# Shaping a nanobody against a DUF3572 protein

The starting design is a 125-residue nanobody set against a largely helical surface of its target, a DUF3572 domain-containing protein from Alphaproteobacteria. All structures and binding effects here are computed, not measured.

Target: MNQELADITALQAVAYLLSDEKRISWLLGETGLSSDELRLSPDNPDILAGILDFLLAHEEILIDFCACNELDPNLLQQIRPFFPGAYQEFHTP

Starting design: EVQLQASGGGFVQPGGSLRLSCAASGYIDGNTVIGWFRQAPGKEREFVSAITWAIDAITYYADSVKGRFTISRDNSKNTVYLQMNSLRAEDTATYYCAPLTLVTRAYYRDDEDYWGQGTQVTVSS

The two are predicted to dock like this:
């Protein structure tokens, strides 16, 4: 596991969310991000961290994202520390 | 499953330019992210750039190529391009294009990679 692979995996999460208007609306409503911030997310580690936290907080869409990308659902927890704010203690598995 | 073929490599002098093509055969859905990767002899394969296939294309670049390389796509031709400018000797490698799912599946599941044939880029004076 390295930063490059974490970045690649995070980009897949961005693409997954951007492919469905309902997913976009839910993300923006819950996180407070703007559509412009989401489009710039690949170059902003703080925004990528928020996107990962959104998926990690929502098991149903996390499982669907992982199925679409043939990933183990536990992988997002493993890449999360490569992005800002990794040491929060709450509903993170 | 989409099949991708990289082409357009060649020999260039430092500071020169090349444009690589990645032609897809088959359907590309909106979740798809297509990436460029490269591997120099004796080195690990490394990520170069990626582009999403959704209506709003999102692009991403590794730090080593930012400002010099531009990724783009032409949906009517089912093709992704990598415009490489200001080429340096360290850009010498075999370049591959692949969906990111291939890459993450190969790494996380310890599966064998099927990268297909790449295209050789050689930057030498």
């Amino acid at each position: 596991m390295n930063q490059e692979l974490a970045d690649i995996t995070a980009l897949q999460a961005v693409a997954y969310l951007l492919s469905d208007e309902k997913r976009i609306s839910w993300l923006l409503g819950e996180t407070g991000l703007s559509s412009d911030e989401l489009r710039l997310s690949p170059d902003n580690p703080d925004i990528l961290a928020g996107i990962l936290d959104f998926l990690l907080a929502h098991e149903e869409i996390l499982i669907d994202f992982c199925a679409c990308n043939e990933l183990d659902p536990n992988l997002l927890q493993q890449i999360r520390p490569f992005f800002p704010g990794a040491y929060q203690e709450f509903h993170t598995p | 499953e989409v099949q991708l073929q990289a082409s357009g490599g060649g020999f260039v002098q430092p500071g020169g330019s090349l444009r690589l093509s990645c032609a897809a055969s088959g359907y590309i859905d909106g979740n798809t992210v297509i990436g460029w990767f490269r591997q120099a002899p004796g080195k690990e394969r490394e990520f170069v750039s990626a582009i999403t296939w959704a209506i709003d294309a999102i692009t991403y670049y590794a730090d080593s190529v930012k400002g010099r390389f531009t990724i783009s796509r032409d949906n009517s031709k089912n093709t992704v391009y990598l415009q490489m400018n200001s080429l340096r000797a360290e850009d010498t490698a075999t370049y591959y294009c692949a969906p990111l799912t291939l890459v993450t599946r190969a790494y996380y599941r310890d599966d064998e990679d099927y990268w297909g044939q790449g295209t050789q880029v050689t930057v030498s004076s």

Numbering is sequential along each chain, not an antibody scheme. Framework F37 and F47 and CDR3 L100 gather around target I8. CDR2 lies against target L18, R39 and P42, while CDR3 also reaches target Q12 and N69 to L75. Mutations are always in the binder and are made on the parent sequence, the best design so far.

## Design 1

Binder N31 hydrogen-bonds to target S19, T52 grazes target A15, and T101 touches target N69. What do N31A, T52S and T101A do?

Prediction: Binding is essentially unchanged, and the parent stays. The hydrogen bond disappears while the other two contacts persist, so that bond seems dispensable.

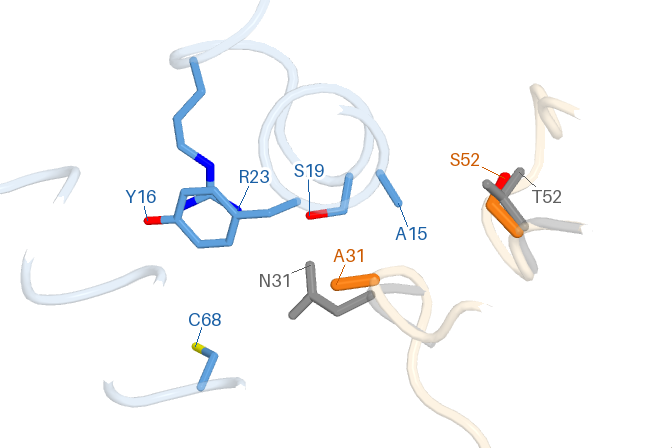
N31A and T52S near target A15, Y16 and S19, with old side chains gray, new ones orange and target residues blue. These views use one predicted model apiece and draw its polar contacts as dashes; the text follows the consensus of the predictions, so the two can differ.

## Design 2

Binder T104 hydrogen-bonds to target Q12, I58 touches target L18, R39 and P42, and A57 has no lasting contact. How do T104I, I58L, A57P and N31A fare?

Prediction: The modelled interface improves, and all four carry forward. I104 nestles among target I8, T9, L71 and L75, L58 keeps isoleucine's partners, and A31 makes a backbone hydrogen bond with target Q12. Covering that greasy patch plausibly contributes, though no mutation is tested alone.

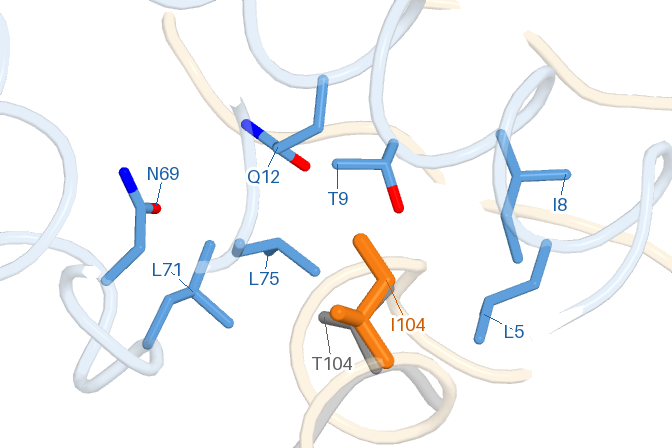
T104I among target I8, T9, Q12, L71 and L75.

## Design 3

Binder Y108 touches target D72 and L75 and hydrogen-bonds to target Q78, while P57 and V103 lack steady partners. What follows from P57E, V103L and Y108W?

Prediction: The design is predicted to bind worse. W108 meets target M1, L75 and Q78 without the hydrogen bond. L103 reaches target I8 as binder F37 loses it, so added bulk may displace existing packing.

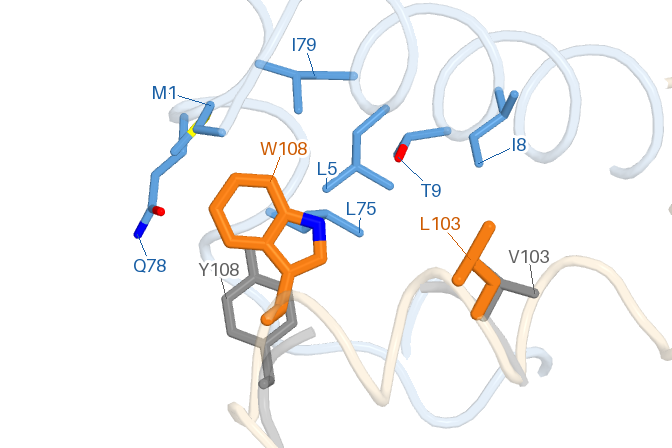
Y108W and V103L near target M1, I8, L75 and Q78.

## Design 4

Binder T101 touches target Q12 and N69, I104 occupies its patch, and R105 meets target E70 and the N69 backbone. What about T101S, I104G and R105K?

Prediction: Predicted binding is much weaker. K105 forms a salt bridge with target E70, but S101 loses target Q12 and G104 only skims target L71. Having no side chain, glycine probably leaves the patch uncovered.

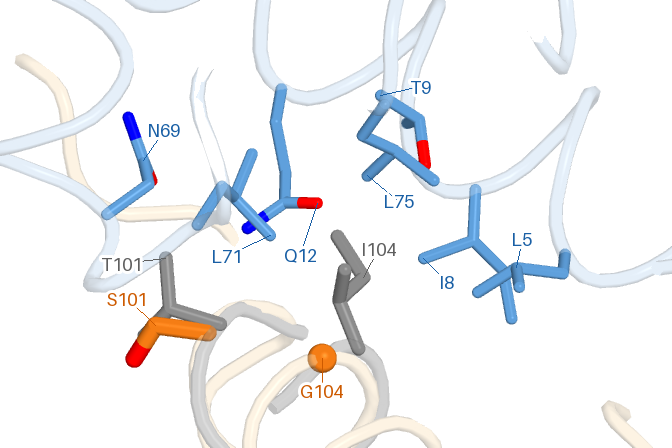
I104G and T101S near target I8, Q12, N69 and L71.

## Design 5

Binder V33 touches target L11 and Q12. What happens when V33I joins A31N, P57A and L58I, which restore starting residues at the target Q12 backbone bond and around the L18, R39 and P42 contact?

Prediction: These mutations are expected to hurt. N31 regains target S19 and I33 adds target A15, but I58 keeps only target P42. Isoleucine branches nearer the backbone than leucine and may fit less well.

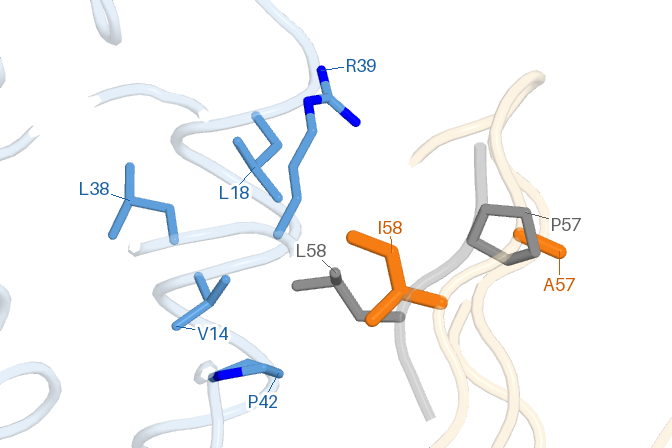
L58I and P57A near target L18, R39 and P42.

## Design 6

Binder D56 forms a salt bridge with target R39, which L58 also touches, and R105 meets target N69 and E70. How do D56N, L58F and R105S play out?

Prediction: The modelled interface deteriorates. N56 and S105 only brush the target, and F58 loses target R39. Giving up polar contacts without gaining packing is a likely cost.

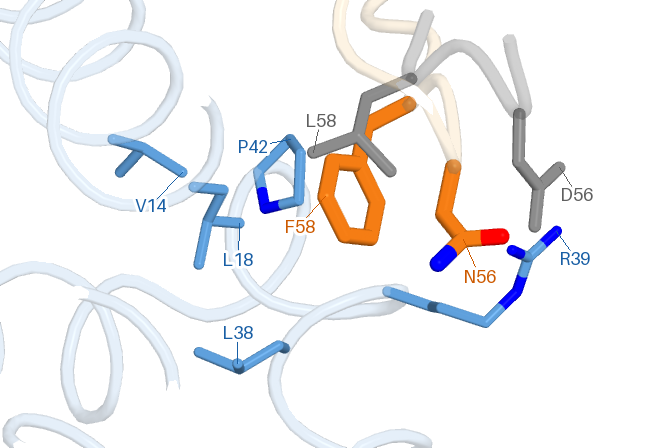
L58F and D56N near target L18, R39 and P42.

## Design 7

Binder V33 sits by target Q12, V103 lacks a partner, R105 meets target E70, and Y108 bonds to target Q78. What comes of V33I, V103F, R105Y and Y108F?

Prediction: The set is predicted to destabilize the complex greatly. F103 reaches target E4, L5 and I8, but binder F37 again loses I8. Y105 disengages, and F108 lacks the hydroxyl that bonded to target Q78. These losses apparently outweigh the new packing.

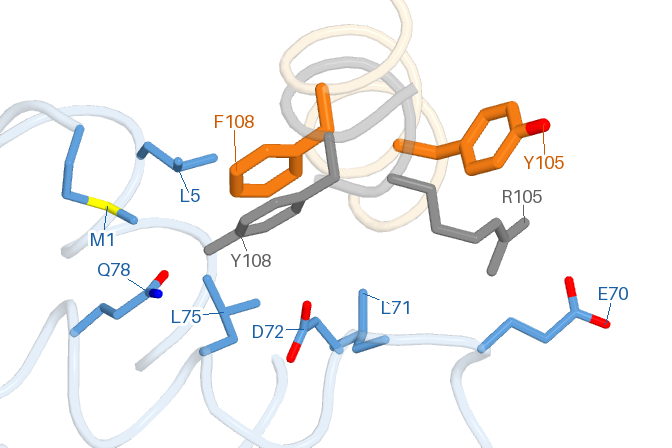
Y108F and R105Y near target L5, E70, L75 and Q78.

## Design 8

Binder L58 touches target L18, R39 and P42, while I104 and Y108 share target L75. What do L58I, I104R and Y108D bring?

Prediction: Expected binding is far weaker. I58 keeps its partners this time. R104 hydrogen-bonds to target T9 but loses I8 and L75, and D108 disengages. Charged groups probably suit this hydrophobic surface poorly.

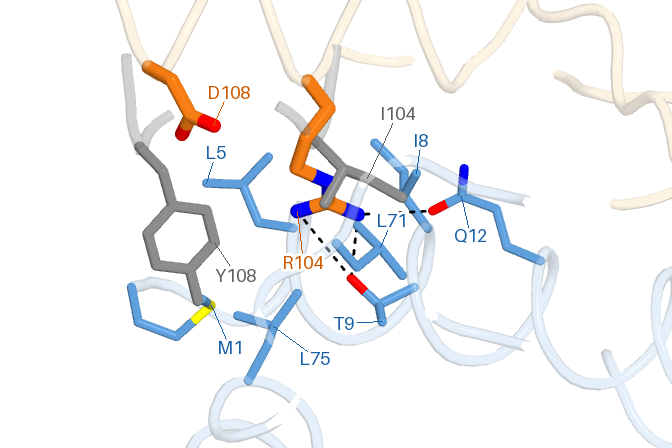
I104R and Y108D near target I8, T9, L71 and L75.

## Design 9

Binder T52 touches target A15, D56 pairs with target R39, and Y108 meets target D72, L75 and Q78. What do T52S, D56L and Y108L change?

Prediction: Predicted binding is stronger, and this becomes the parent sequence. L56 trades the salt bridge for target L18 and I24, binder I55 gains a backbone-to-backbone hydrogen bond with target L18, and L108 keeps target L75. The closer seating of CDR2 may explain the gain, though the mutations cannot be separated.

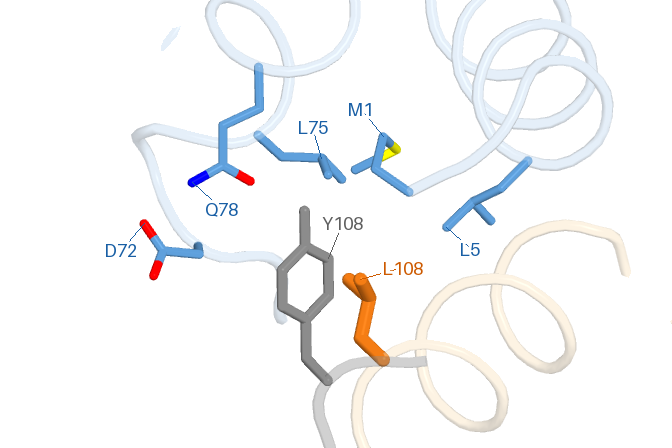
Y108L near target D72, L75 and Q78.

## Design 10

Binder S52 grazes target A15, L56 and L58 share target L18, and I104 now spans target L5, I8, T9, Q12 and L71. What follows from S52T, L56F, L58S and I104T?

Prediction: The modelled interface deteriorates sharply. F56 and S58 turn from target L18 to R39, and T104 hydrogen-bonds to target Q12 but loses T9 and L71. The new polar bonds seem a poor exchange for hydrophobic packing.

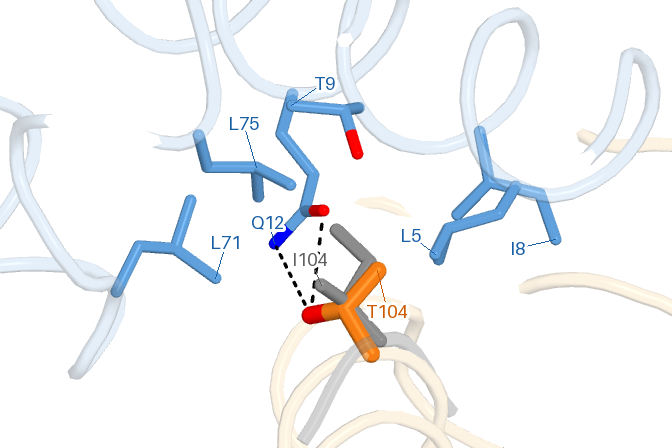
I104T among target L5, I8, Q12 and L71.

## Design 11

Binder Y107 hydrogen-bonds to target N2 and touches target L5. How does Y107W fare with S52T, by target A15, and I104D, in the patch around target I8?

Prediction: This design is predicted to bind much worse. T52 and W107 add packing, but the bond to target N2 goes and D104 has no lasting contact. Burying a carboxylate among nonpolar side chains is probably too costly.

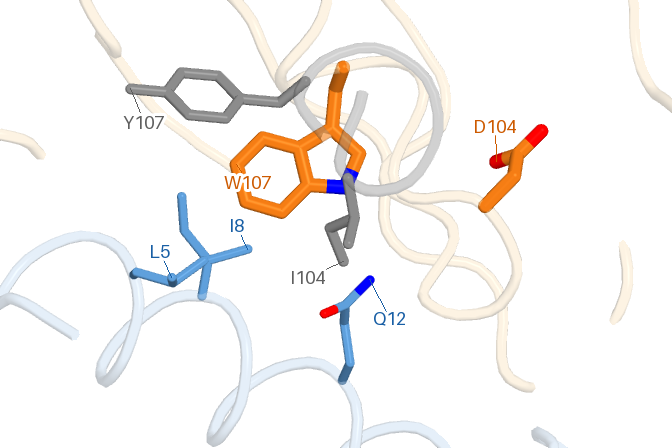
I104D and Y107W near target L5, I8 and Q12, with the old binder laid onto the new pose.

## Design 12

Binder L58 touches target V14, L18, R39 and P42, while T59 and V103 graze target P42 and I8, respectively. What about L58I, T59A and V103L?

Prediction: They are expected to hurt considerably. L103 settles against target I8, but I58 loses target V14 and R39, and binder I55 loses its backbone bond. Small changes may be enough to unseat CDR2.

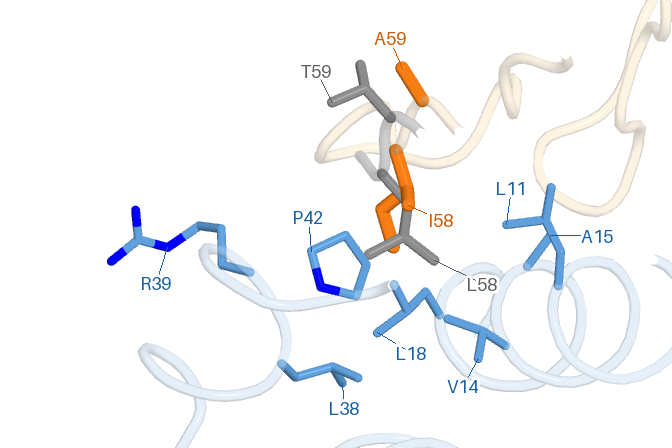
L58I and T59A near target V14, L18, R39 and P42.

## Design 13

Binder I55 bonds to target L18 and lies along target S19 to E21 and I24. P57 grazes target R39, I104 covers target I8, and L108 touches target L75. What do I55G, P57A, I104P and L108Y do?

Prediction: Modelled binding is much weaker. G55 disengages, P104 loses target I8, T9 and Q12, and Y108 only skims target L5. Loosening both loops together is a likely cause.

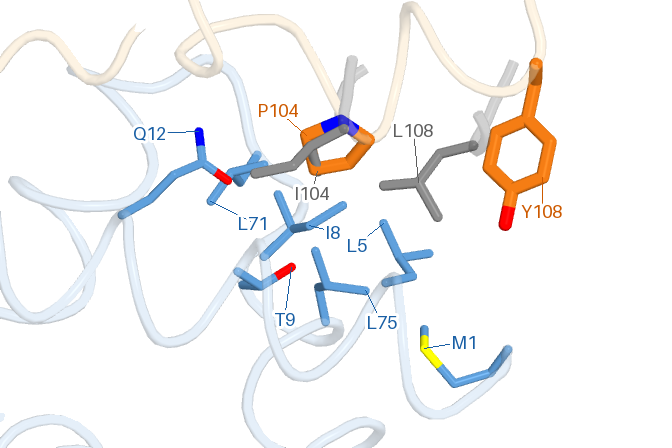
I104P and L108Y near target L5, I8, L71 and L75.

## Design 14

Binder V33 touches target Q12 and L100 touches target I8, while P57 and T59 graze target R39 and P42. What comes of V33N, P57D, T59V and L100F?

Prediction: The design is predicted to bind far worse. Its placement is too uncertain for contacts to explain why, although phenylalanine might crowd target I8.

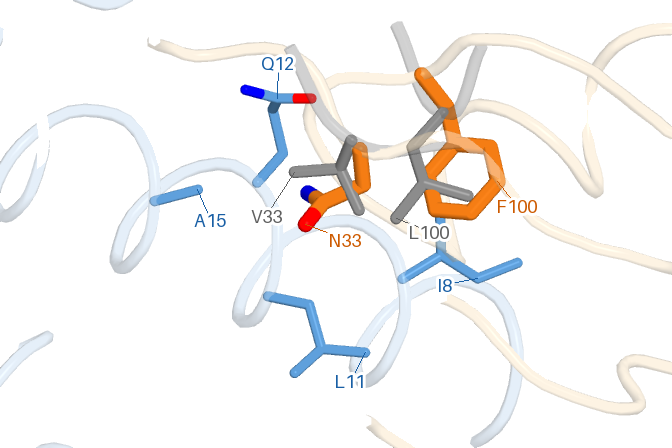
V33N and L100F near target I8, L11 and Q12, with the variant laid onto the parent's pose.

## Design 15

Binder G30 grazes target A15 and S19, A31 and I55 make backbone bonds with target Q12 and L18, and D110 lacks a partner. How do G30P, A31M, I55V and D110G fare?

Prediction: Expected binding is about level, so the parent stays. M31 keeps its bond and adds target Y16 and C68, while V55 and binder L56 lose their hold around target L18 and I24. The gain may offset the loss.

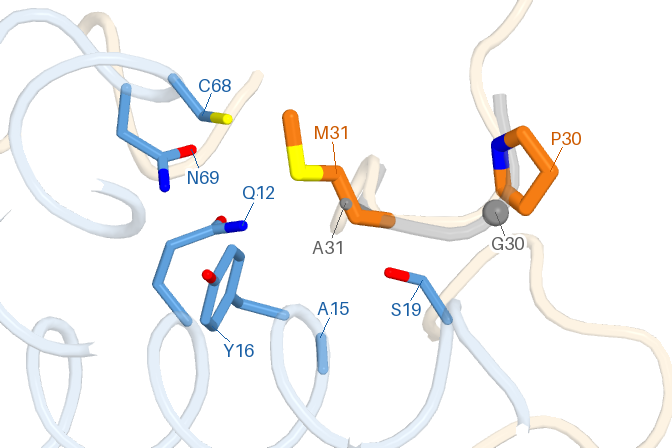
A31M and G30P near target Q12, Y16, S19 and C68.

## Design 16

Binder L56 and L58 share target L18, R105 now forms a salt bridge with target E70, and R109 has no steady contact. What follows from L56F, L58I, R105L and R109L?

Prediction: The combination is predicted to destabilize the complex severely. F56 and I58 both leave target L18, and L105 disengages. Leucine cannot mimic arginine's charge or hydrogen bonding, which likely compounds the CDR2 losses.

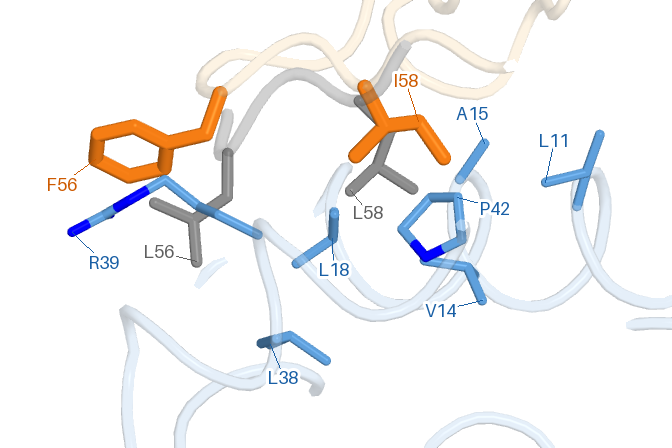
L58I and L56F near target V14, L18, R39 and P42.

## Design 17

Binder G30 grazes target S19, I55 bonds to target L18, L100 touches target I8, and R109 lacks a partner. What do G30Y, I55H, L100W and R109N bring?

Prediction: Predicted binding is far weaker. No reliable arrangement emerges, so contacts offer no explanation, though this again puts an aromatic ring at position 100.

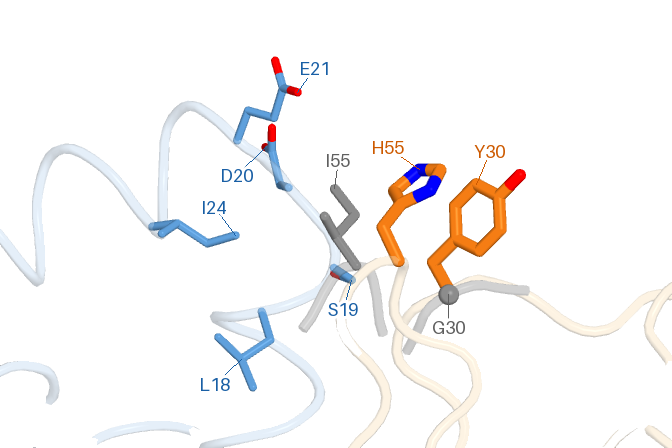
I55H and G30Y near target L18, S19, E21 and I24.

## What the predictions favor

Design 9 is the best overall, predicted to bind far better than the start and with a confidently modelled interface. It carries N31A, T52S, D56L, A57P, I58L, T104I and Y108L.

Final design: EVQLQASGGGFVQPGGSLRLSCAASGYIDGATVIGWFRQAPGKEREFVSAISWAILPLTYYADSVKGRFTISRDNSKNTVYLQMNSLRAEDTATYYCAPLTLVIRAYLRDDEDYWGQGTQVTVSS

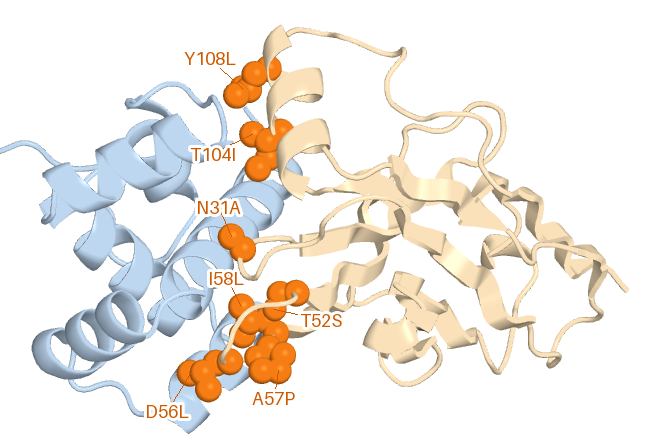
The final complex, with the target pale blue, the binder pale orange and side chains that differ from the start as orange spheres.

The predictions favor medium-sized aliphatic side chains on two target patches. Around target L5, I8, L71 and L75, these are binder L100, I104 and L108, supported by framework F37 and F47. Around target V14, L18, I24 and P42, they are binder I55, L56 and L58. Polar contacts complete the interface: binder R105 with target N69 and E70, Y107 with target N2, K66 with target D43, and backbone bonds with target E4, Q12 and L18. Binder position 31 appears tolerant.

Mutations always came in groups, so individual roles are inferred. Still, the predictions argue against glycine, proline, threonine or charge at binder position 104, replacing L58 or R105, aromatic rings at 56 or 100, and extra bulk at 103.